# Substitutions in an antibody Fv against a DUF503 protein

The target is a DUF503 domain-containing protein from the Terrabacteria group: MPAFVGLLTIDLQIPGASTLKQKRSAVKSLRERLVRQFSASVAETDQLDDPRRATLAVACVSGDKKHVEKVLANIEAAACRDRDVIVEGAFAEIL

The starting binder is an antibody Fv: VH: QVQLQQSGAELMKPGASVKISCKATGYDLFDGPLEWVKQRPGHGLEWIGEIYPLFGLTHYNEKFKGKATFTADKSSNTAYMQLSSLTSEDSAVYYCARLLSLITEGMLYWGQGTSVTVSS VL: DIKMTQSPSSMYASLGERVTITCKASQDVNNLLNWFQQKPGKSPKTLIYRGSNLEDGVPSRFSGSGSGQDYSLTISSLEYEDMGIYYCLQAFGYHSTFGSGTKLEIK

Predicted structure:
Amino acid sequence: MPAFVGLLTIDLQIPGASTLKQKRSAVKSLRERLVRQFSASVAETDQLDDPRRATLAVACVSGDKKHVEKVLANIEAAACRDRDVIVEGAFAEIL
Amino acid sequence: QVQLQQSGAELMKPGASVKISCKATGYDLFDGPLEWVKQRPGHGLEWIGEIYPLFGLTHYNEKFKGKATFTADKSSNTAYMQLSSLTSEDSAVYYCARLLSLITEGMLYWGQGTSVTVSS
Amino acid sequence: DIKMTQSPSSMYASLGERVTITCKASQDVNNLLNWFQQKPGKSPKTLIYRGSNLEDGVPSRFSGSGSGQDYSLTISSLEYEDMGIYYCLQAFGYHSTFGSGTKLEIK
């Protein structure tokens, strides 16, 4: 049975941050929450040196393509609910 | 073609519990969070909370913690809200709704409302 | 907890008039701001989502604008069917907040 891998890319603004340390703290908190709540793999992958922006990559694997799609949509919704970040963009694809 | 179909009106006694259903048709309820909203005459719209059915994750407005409990059933594509220890303050119209639009995709929908009347 | 200040609370306007209703959030809500219309005895109907996107089937005389903390709903030319109560909703954070509503009446 084939495995389906989903990738969600989330572009964030961190309005309360003025230093890289402050940005990384907010992003780490969000990343850890998403991992804990959705059992997904999450990493900051771009805009690493911008104190006010970040890019998260989220990966999910399953033998059920519809399940992968649902997990990614739920994670996007949860990121939009985080109080310390603003989701500026999102893009999901099945690899 | 998407609909959120809620259960019918309820006449309840103080101290009882009521369970309101919200059946989704035309989309999969488990694709994202579902919201619950209260409307009393003269009080506008008040957000109760949300459930992520796929994960059982819930967020409650602090005012409704202990009052409202959310569940969902995958096989029937239906969400539920239970209101406990009913008082006259719980008399209202209750809506289920999808209120969070996603960047990748999202449509907003409202149920038709469920009237709950609590009388002595 | 994000507070929404909606104004005016009520208003009268004439047919064909341009109508503007505003909502101000206590913090930046990243265009996660929706507008709804509710007629007596009916559930709310979505007009605008994510600040400025017109819901399918909503007349083009409705538009949403704004960003950050300040948002507006505009009816370019008022029609009889536009009477009702209008609400904004912020969906930023895990706790959504409605504005208090604006009752729109035709004089």
């Amino acid at each position: 049975m084939p495995a389906f891998v989903g990738l969600l890319t989330i572009d964030l603004q961190i309005p309360g941050a003025s230093t890289l340390k402050q940005k990384r703290s907010a992003v780490k908190s969000l990343r850890e929450r998403l991992v804990r709540q959705f059992s997904a793999s999450v990493a900051e992958t771009d805009q690493l040196d911008d104190p006010r922006r970040a890019t998260l990559a989220v990966a999910c694997v399953s033998g059920d393509k519809k399940h992968v799609e649902k997990v990614l949509a739920n994670i996007e919704a949860a990121a939009c609910r985080d109080r310390d970040v603003i989701v500026e963009g999102a893009f999901a694809e099945i690899l | 073609q998407v609909q959120l179909q809620q259960s019918g009106a309820e006449l309840m006694k103080p101290g009882a519990s009521v369970k309101i259903s919200c059946k989704a048709t035309g989309y999969d309820l488990f694709d994202g969070p579902l919201e619950w909203v209260k409307q009393r005459p003269g009080h506008g719209l008040e957000w109760i909370g949300e459930i992520y059915p796929l994960f059982g994750l819930t967020h409650y407005n602090e005012k409704f913690k202990g009052k409202a409990t959310f569940t969902a059933d995958k096989s029937s594509n239906t969400a539920y809200m239970q209101l406990s220890s009913l008082t006259s303050e719980d008399s209202a119209v209750y809506y289920c709704a999808r209120l969070l639009s996603l960047i990748t995709e999202g449509m907003l929908y409202w149920g038709q409302g469920t009237s709950v009347t609590v009388s002595s | 907890d994000i507070k929404m200040t909606q104004s005016p609370s009520s208003m009268y306007a004439s047919l064909g008039e341009r109508v503007t209703i505003t909502c101000k959030a206590s913090q930046d809500v990243n265009n996660l701001l929706n507008w709804f219309q509710q007629k007596p005895g009916k559930s709310p109907k979505t007009l605008i989502y994510r600040g400025s996107n017109l819901e399918d089937g909503v007349p083009s005389r409705f538009s949403g604008s704004g960003s950050g903390q300040d948002y507006s709903l505009t009816i370019s030319s008022l029609e009889y069917e536009d009477m009702g109560i209008y609400y904004c909703l912020q969906a930023f954070g895990y706790h959504s907040t409605f504005g208090s509503g604006t009752k729109l009446e035709i004089k």

The binder sits along a target helix that carries Lys70, Asn74, Glu76, Ala77 and Arg81, reaching Gln37 and Phe38 on one side and the strand from Ile86 to Phe91 on the other. Binder residues take the prefix H: or L: for the heavy or light chain, and target residues have no prefix. Numbering runs sequentially along each chain and follows no antibody scheme.

All structures and effects here are computed, and none has experimental confirmation. Each variant is made from, and compared with, the baseline, meaning the best design so far.

## H:T104R

The predicted effect of H:T104R on binding is neutral. H:Thr104, in CDR-H3, hydrogen bonds to Glu76 through both backbone and side chain, and lies against Ala90 and Phe91. Arginine keeps the backbone bond, forms a salt bridge with Glu76 and reaches Ala92, while neighboring H:Ile103 loses Ala90. An exposed salt bridge may be worth little more than the hydrogen bond it replaces. The baseline is unchanged.

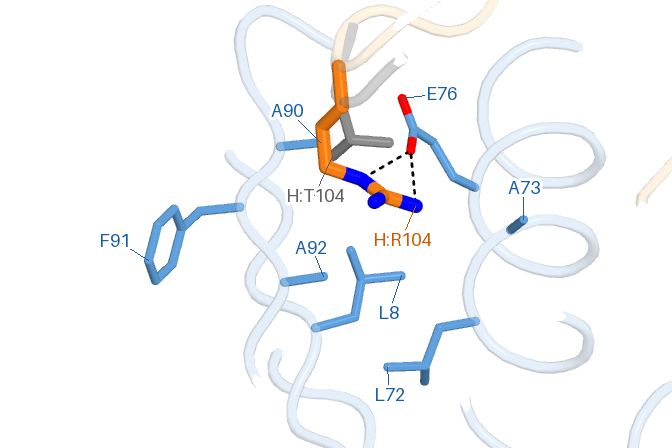
H:T104R near Glu76, Ala90, Phe91 and Ala92, with the old side chain in gray, the new one in orange and target residues in blue. Each close-up shows one of several predicted models, with close polar atoms joined by dashes; some don't hold up in repeat predictions, and the text doesn't count them.

## L:L32Q

With L:L32Q, the binder is predicted to hold the target about as tightly. Leucine at this CDR-L1 position only grazes Cys80, as does glutamine. With so little contact, the switch to a polar side chain probably has little to disturb. L:Leu32 stays.

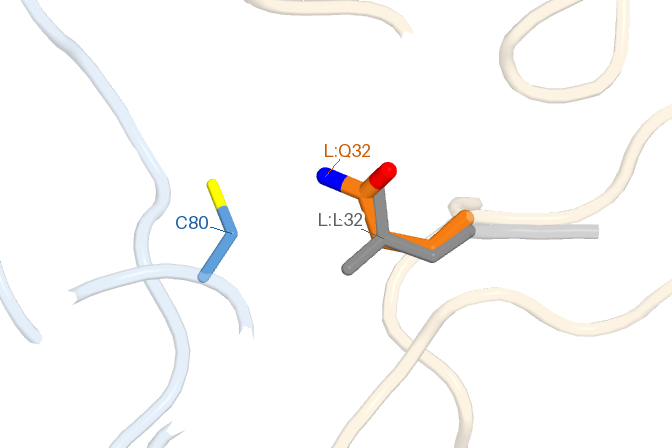
L:L32Q beside Cys80.

## H:L100K

H:L100K is expected to weaken binding greatly. H:Leu100, in CDR-H3, rests on Ala77 in the middle of the site. The lysine variant yields no reliable model of the complex, so its contacts are unknown. A plausible cause is the cost of burying a positive charge against a nonpolar surface near Arg81, which is also positive. Leucine is retained.

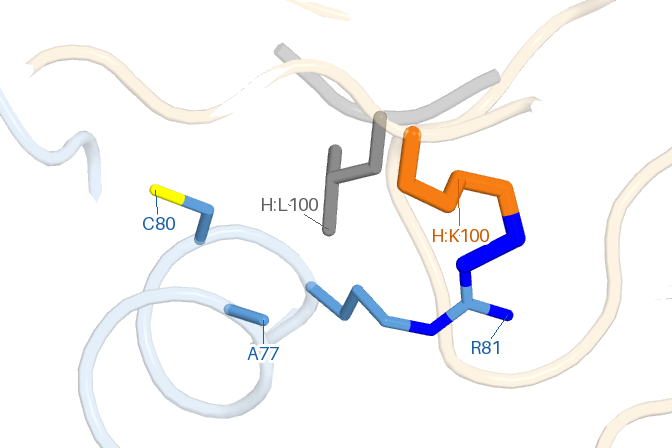
H:L100K with Ala77, Cys80 and Arg81.

## L:N30Y

As far as predicted binding goes, L:N30Y is beneficial. L:Asn30, in CDR-L1, touches Ile86 and hydrogen bonds to the Val87 backbone. Tyrosine gives up that bond but spans Ile86 and Pro15. Nearby, L:Phe92 gains contact with Arg83, and L:Ala91 loses its backbone bond to Arg81. Proline and isoleucine offer a good surface for an aromatic ring, and covering it seems to outweigh the lost bonds. This variant becomes the baseline.

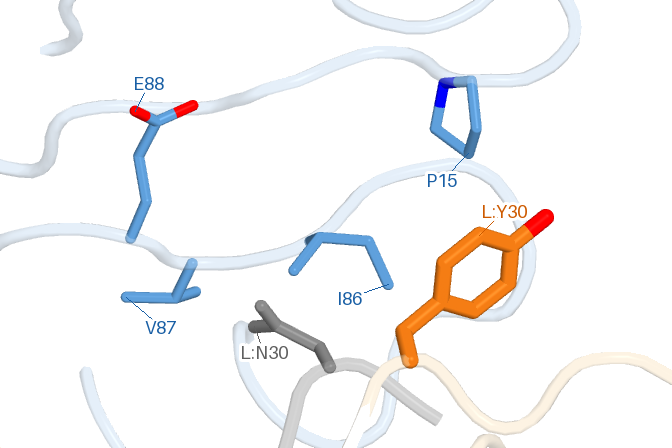
L:N30Y with Pro15, Ile86 and Val87.

## H:G32Y

H:G32Y makes predicted binding weaker. H:Gly32, in CDR-H1, only brushes Asn74. Tyrosine adds packing on Ala73, and H:Asp31 now meets Lys70, so the new contacts do not explain the decline. The ring may crowd the loop, or the loop may need a backbone shape that comes easily only to glycine. The baseline keeps glycine.

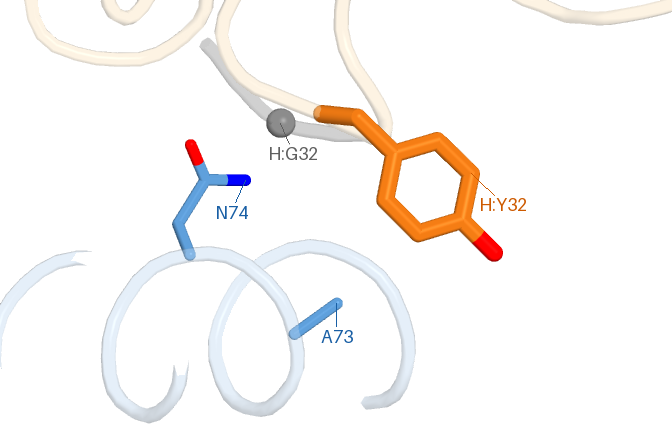
H:G32Y beside Ala73 and Asn74.

## L:F92L

Modelled binding after L:F92L is on par with that of the baseline. L:Phe92, in CDR-L3, lies against Arg83 and Ile86, whereas the smaller leucine keeps only Ile86. Elsewhere, H:Tyr52 gains a hydrogen bond to the Ala77 backbone and H:Glu50 packs against Arg81. These gains may offset the loss, or the ring may contribute little. The substitution is not kept.

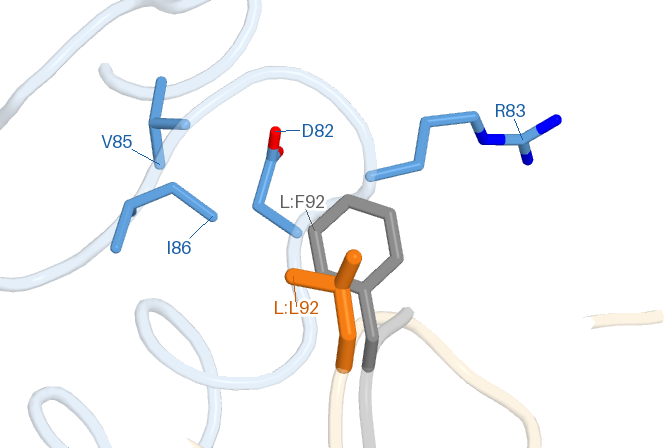
L:F92L with Arg83 and Ile86.

## H:F55V/L:G93D

For H:F55V/L:G93D, predicted binding moves in neither direction. H:Phe55, in CDR-H2, covers Phe38, Val71 and Asn74, while valine reaches only Phe38. Adjacent H:Leu54 picks up Asn74 but leaves His67. In CDR-L3, aspartate loses the backbone bond that L:Gly93 makes to Arg81 and only skims Arg81 and Arg83, forming no salt bridge.

The thinner contacts do not account for the level result, and one substitution could be masking the other. Neither is carried forward.

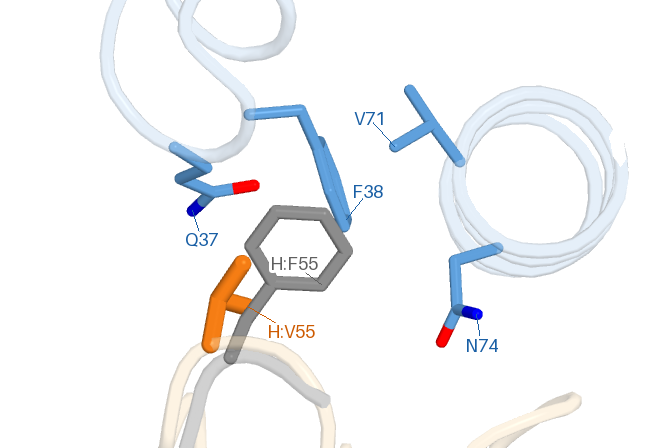
H:F55V with Gln37, Phe38, Val71 and Asn74.

## H:F30L/H:T104V

With H:F30L/H:T104V, the binder appears in the model to bind about as tightly. Leucine keeps the backbone bond from H:Phe30 to Asn74 and adds packing on Lys70. Valine resembles threonine in shape but lacks its hydroxyl, and it makes no lasting contact with the target, losing even the backbone bond to Glu76. Either those bonds matter less than they appear to, or leucine compensates. The baseline stands.

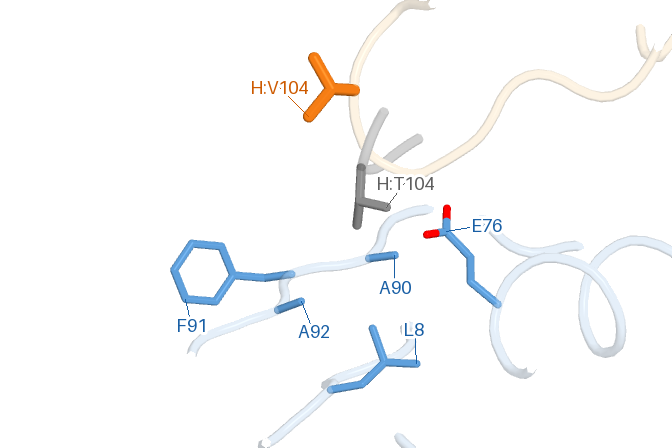
H:T104V with Glu76, Ala90 and Phe91.

## H:D28Y/L:S96D

H:D28Y/L:S96D is expected to weaken binding severely. In the baseline, H:Asp28 forms a salt bridge with Lys70 and L:Ser96 hydrogen bonds to Arg81. The variant cannot be placed on the target with confidence.

Tyrosine removes the charge that pairs with Lys70. Aspartate might seem a natural partner for Arg81, but H:Glu35 and H:Glu50 already engage that arginine, and another acid could repel them. Either substitution, or both, could be responsible, and both are discarded.

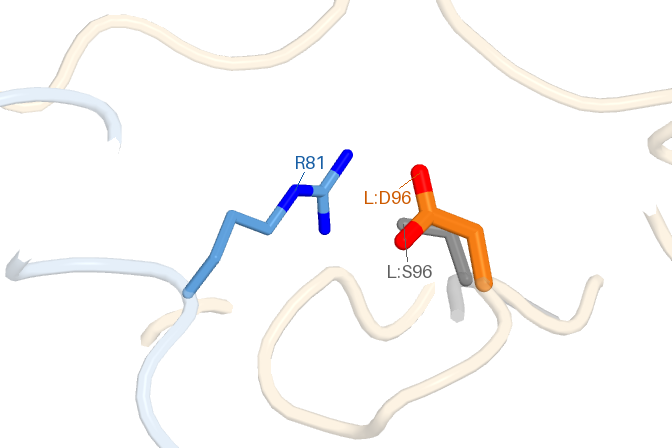
L:S96D near Arg81, with the variant laid onto the baseline's pose.

## H:G32D

For predicted binding, H:G32D is strongly detrimental. Where glycine brushes Asn74, aspartate makes only marginal contact with Ala73 and Asn74. Since tyrosine also fares worse here, the simplest inference is that this position lacks room for a side chain or depends on glycine's flexibility. A charge with no partner, next to H:Asp31, may add a further penalty. H:Gly32 remains.

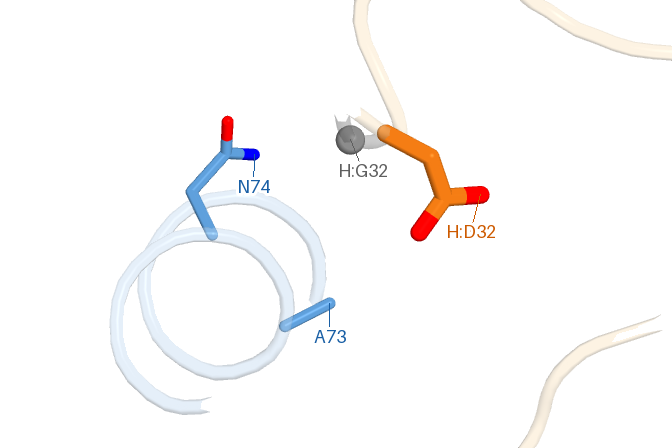
H:G32D beside Ala73 and Asn74.

## H:D31A/H:L57I

H:D31A/H:L57I makes predicted binding stronger. In CDR-H1, H:Asp31 has a backbone bond to Asn74, which gives way to light contact between alanine and Lys70, Ala73 and Asn74. In CDR-H2, isoleucine keeps leucine's contact with Gln37 and adds Phe38, while H:Tyr52 loses its packing on Asn74.

The branched side chain may fit better against Phe38, and removing an acid that forms no salt bridge may make the loop easier to bury. Neither is tested alone, so the credit belongs to the pair. Both enter the baseline.

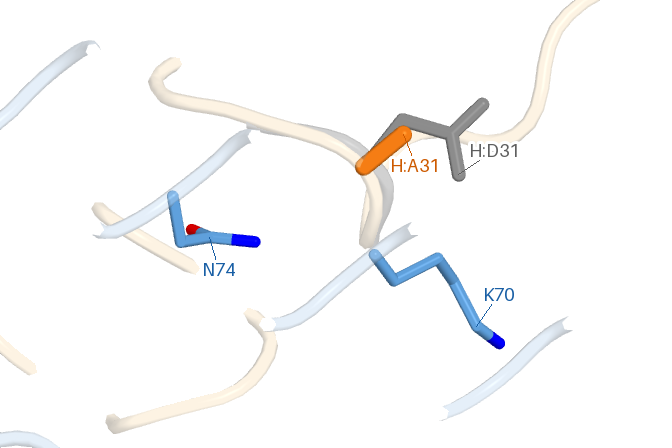
H:D31A with Lys70 and Asn74.

## H:E50Y

Computed binding after H:E50Y is far worse than that of the baseline. H:Glu50, in CDR-H2, forms a salt bridge with Arg81, and the tyrosine variant gives no dependable binding pose. The substitution removes a countercharge and introduces a bulky ring where the heavy and light chains gather around the arginine. Both consequences are likely to be costly. Glutamate is retained.

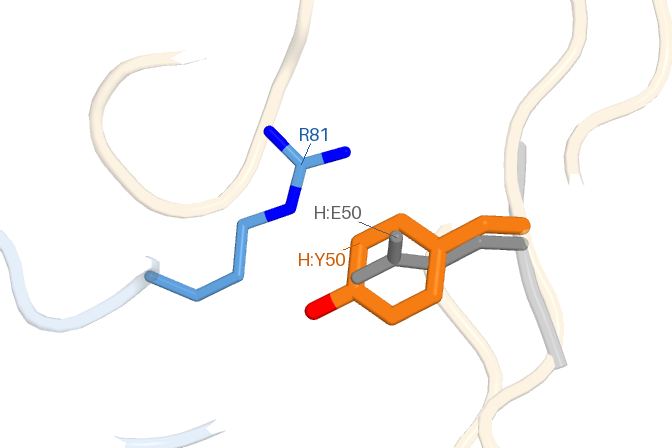
H:E50Y near Arg81, with the variant laid onto the baseline's pose.

## L:F92H

With L:F92H, predicted binding moves upward. Histidine gives up phenylalanine's contact with Ile86, stays against Arg83 and adds a hydrogen bond to the Arg83 backbone. L:Tyr94 also gains packing on Arg83, while H:Leu100 loses Cys80. Leucine makes no real difference at position 92, which suggests that the gain comes from a polar ring able to bond to this target loop. The variant becomes the baseline.

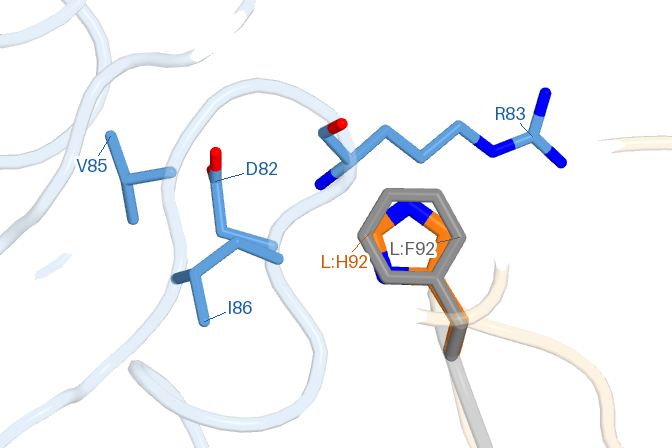
L:F92H with Asp82, Arg83 and Ile86.

## H:T104R on the updated baseline

H:T104R is expected to leave binding much as it is. Arginine again replaces threonine's side-chain hydrogen bond to Glu76 with a salt bridge, and it extends to Leu8, Phe91 and Ala92. Meanwhile H:Ile103 loses Val87 and H:Ala31 loses Lys70. The similar result in both backgrounds suggests that extra reach here brings little net benefit. H:Thr104 stays.

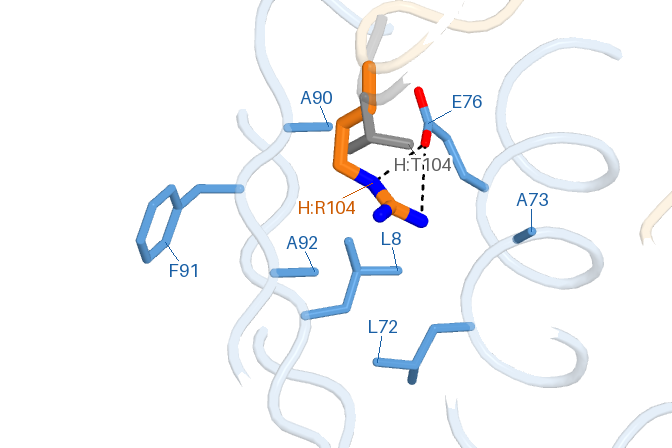
H:T104R with Leu8, Glu76, Ala90, Phe91 and Ala92.

## L:Y94F

In terms of modelled binding, L:Y94F is neutral. L:Tyr94, in CDR-L3, hydrogen bonds to Arg33, shares a backbone bond with Arg81 and lies against Arg81 and Arg83. Phenylalanine loses those bonds and the Arg83 contact but packs against Arg33 and Arg81. A ring set against the arginines may be enough, with the hydroxyl adding little. The baseline is unchanged.

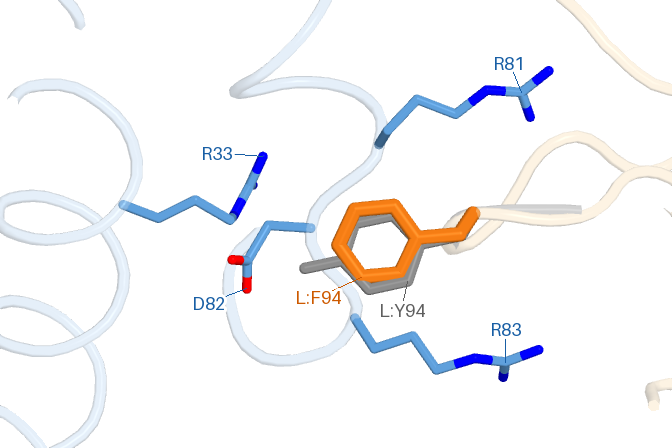
L:Y94F among Arg33, Arg81 and Arg83.

## The best design

The best design combines L:N30Y, H:D31A/H:L57I and L:F92H. Its interface is modelled with confidence, and it is predicted to bind far better than the starting Fv.

Its sequence is: VH: QVQLQQSGAELMKPGASVKISCKATGYDLFAGPLEWVKQRPGHGLEWIGEIYPLFGITHYNEKFKGKATFTADKSSNTAYMQLSSLTSEDSAVYYCARLLSLITEGMLYWGQGTSVTVSS VL: DIKMTQSPSSMYASLGERVTITCKASQDVYNLLNWFQQKPGKSPKTLIYRGSNLEDGVPSRFSGSGSGQDYSLTISSLEYEDMGIYYCLQAHGYHSTFGSGTKLEIK

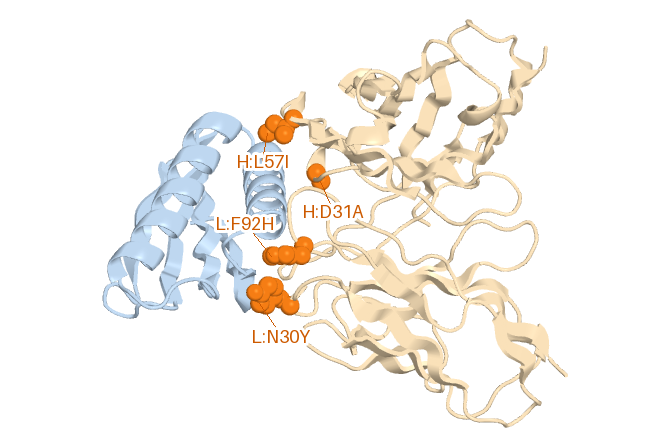
The whole final complex, with the target in pale blue, the binder in pale orange and the side chains that differ from the start as orange spheres.

## What this target wants from a binder

The predictions favor a polar pocket for Arg81, formed by H:Glu35, H:Glu50, L:Ser96 and the CDR-L3 backbone, beside nonpolar packing on Ala77 from H:Pro33, H:Tyr52, H:Leu100 and H:Leu102. Of these, the acid at H:50 and the uncharged leucine at H:100 have the most direct support. Glycine is preferred at H:32.

Around this core, the predictions favor an aromatic ring at L:30 over Pro15 and Ile86, and histidine at L:92 to bond to the Arg83 backbone. They also favor alanine at H:31 together with isoleucine at H:57, which reaches Phe38. L:32, L:94 and H:104 tolerate the replacements tried without a net gain.

The changes to avoid, on these predictions, are a positive charge at H:100, a bulky or acidic side chain at H:32, and a ring in place of H:Glu50. It is also prudent to keep H:Asp28 opposite Lys70 and L:Ser96 beside Arg81, although the evidence comes only from changing them together.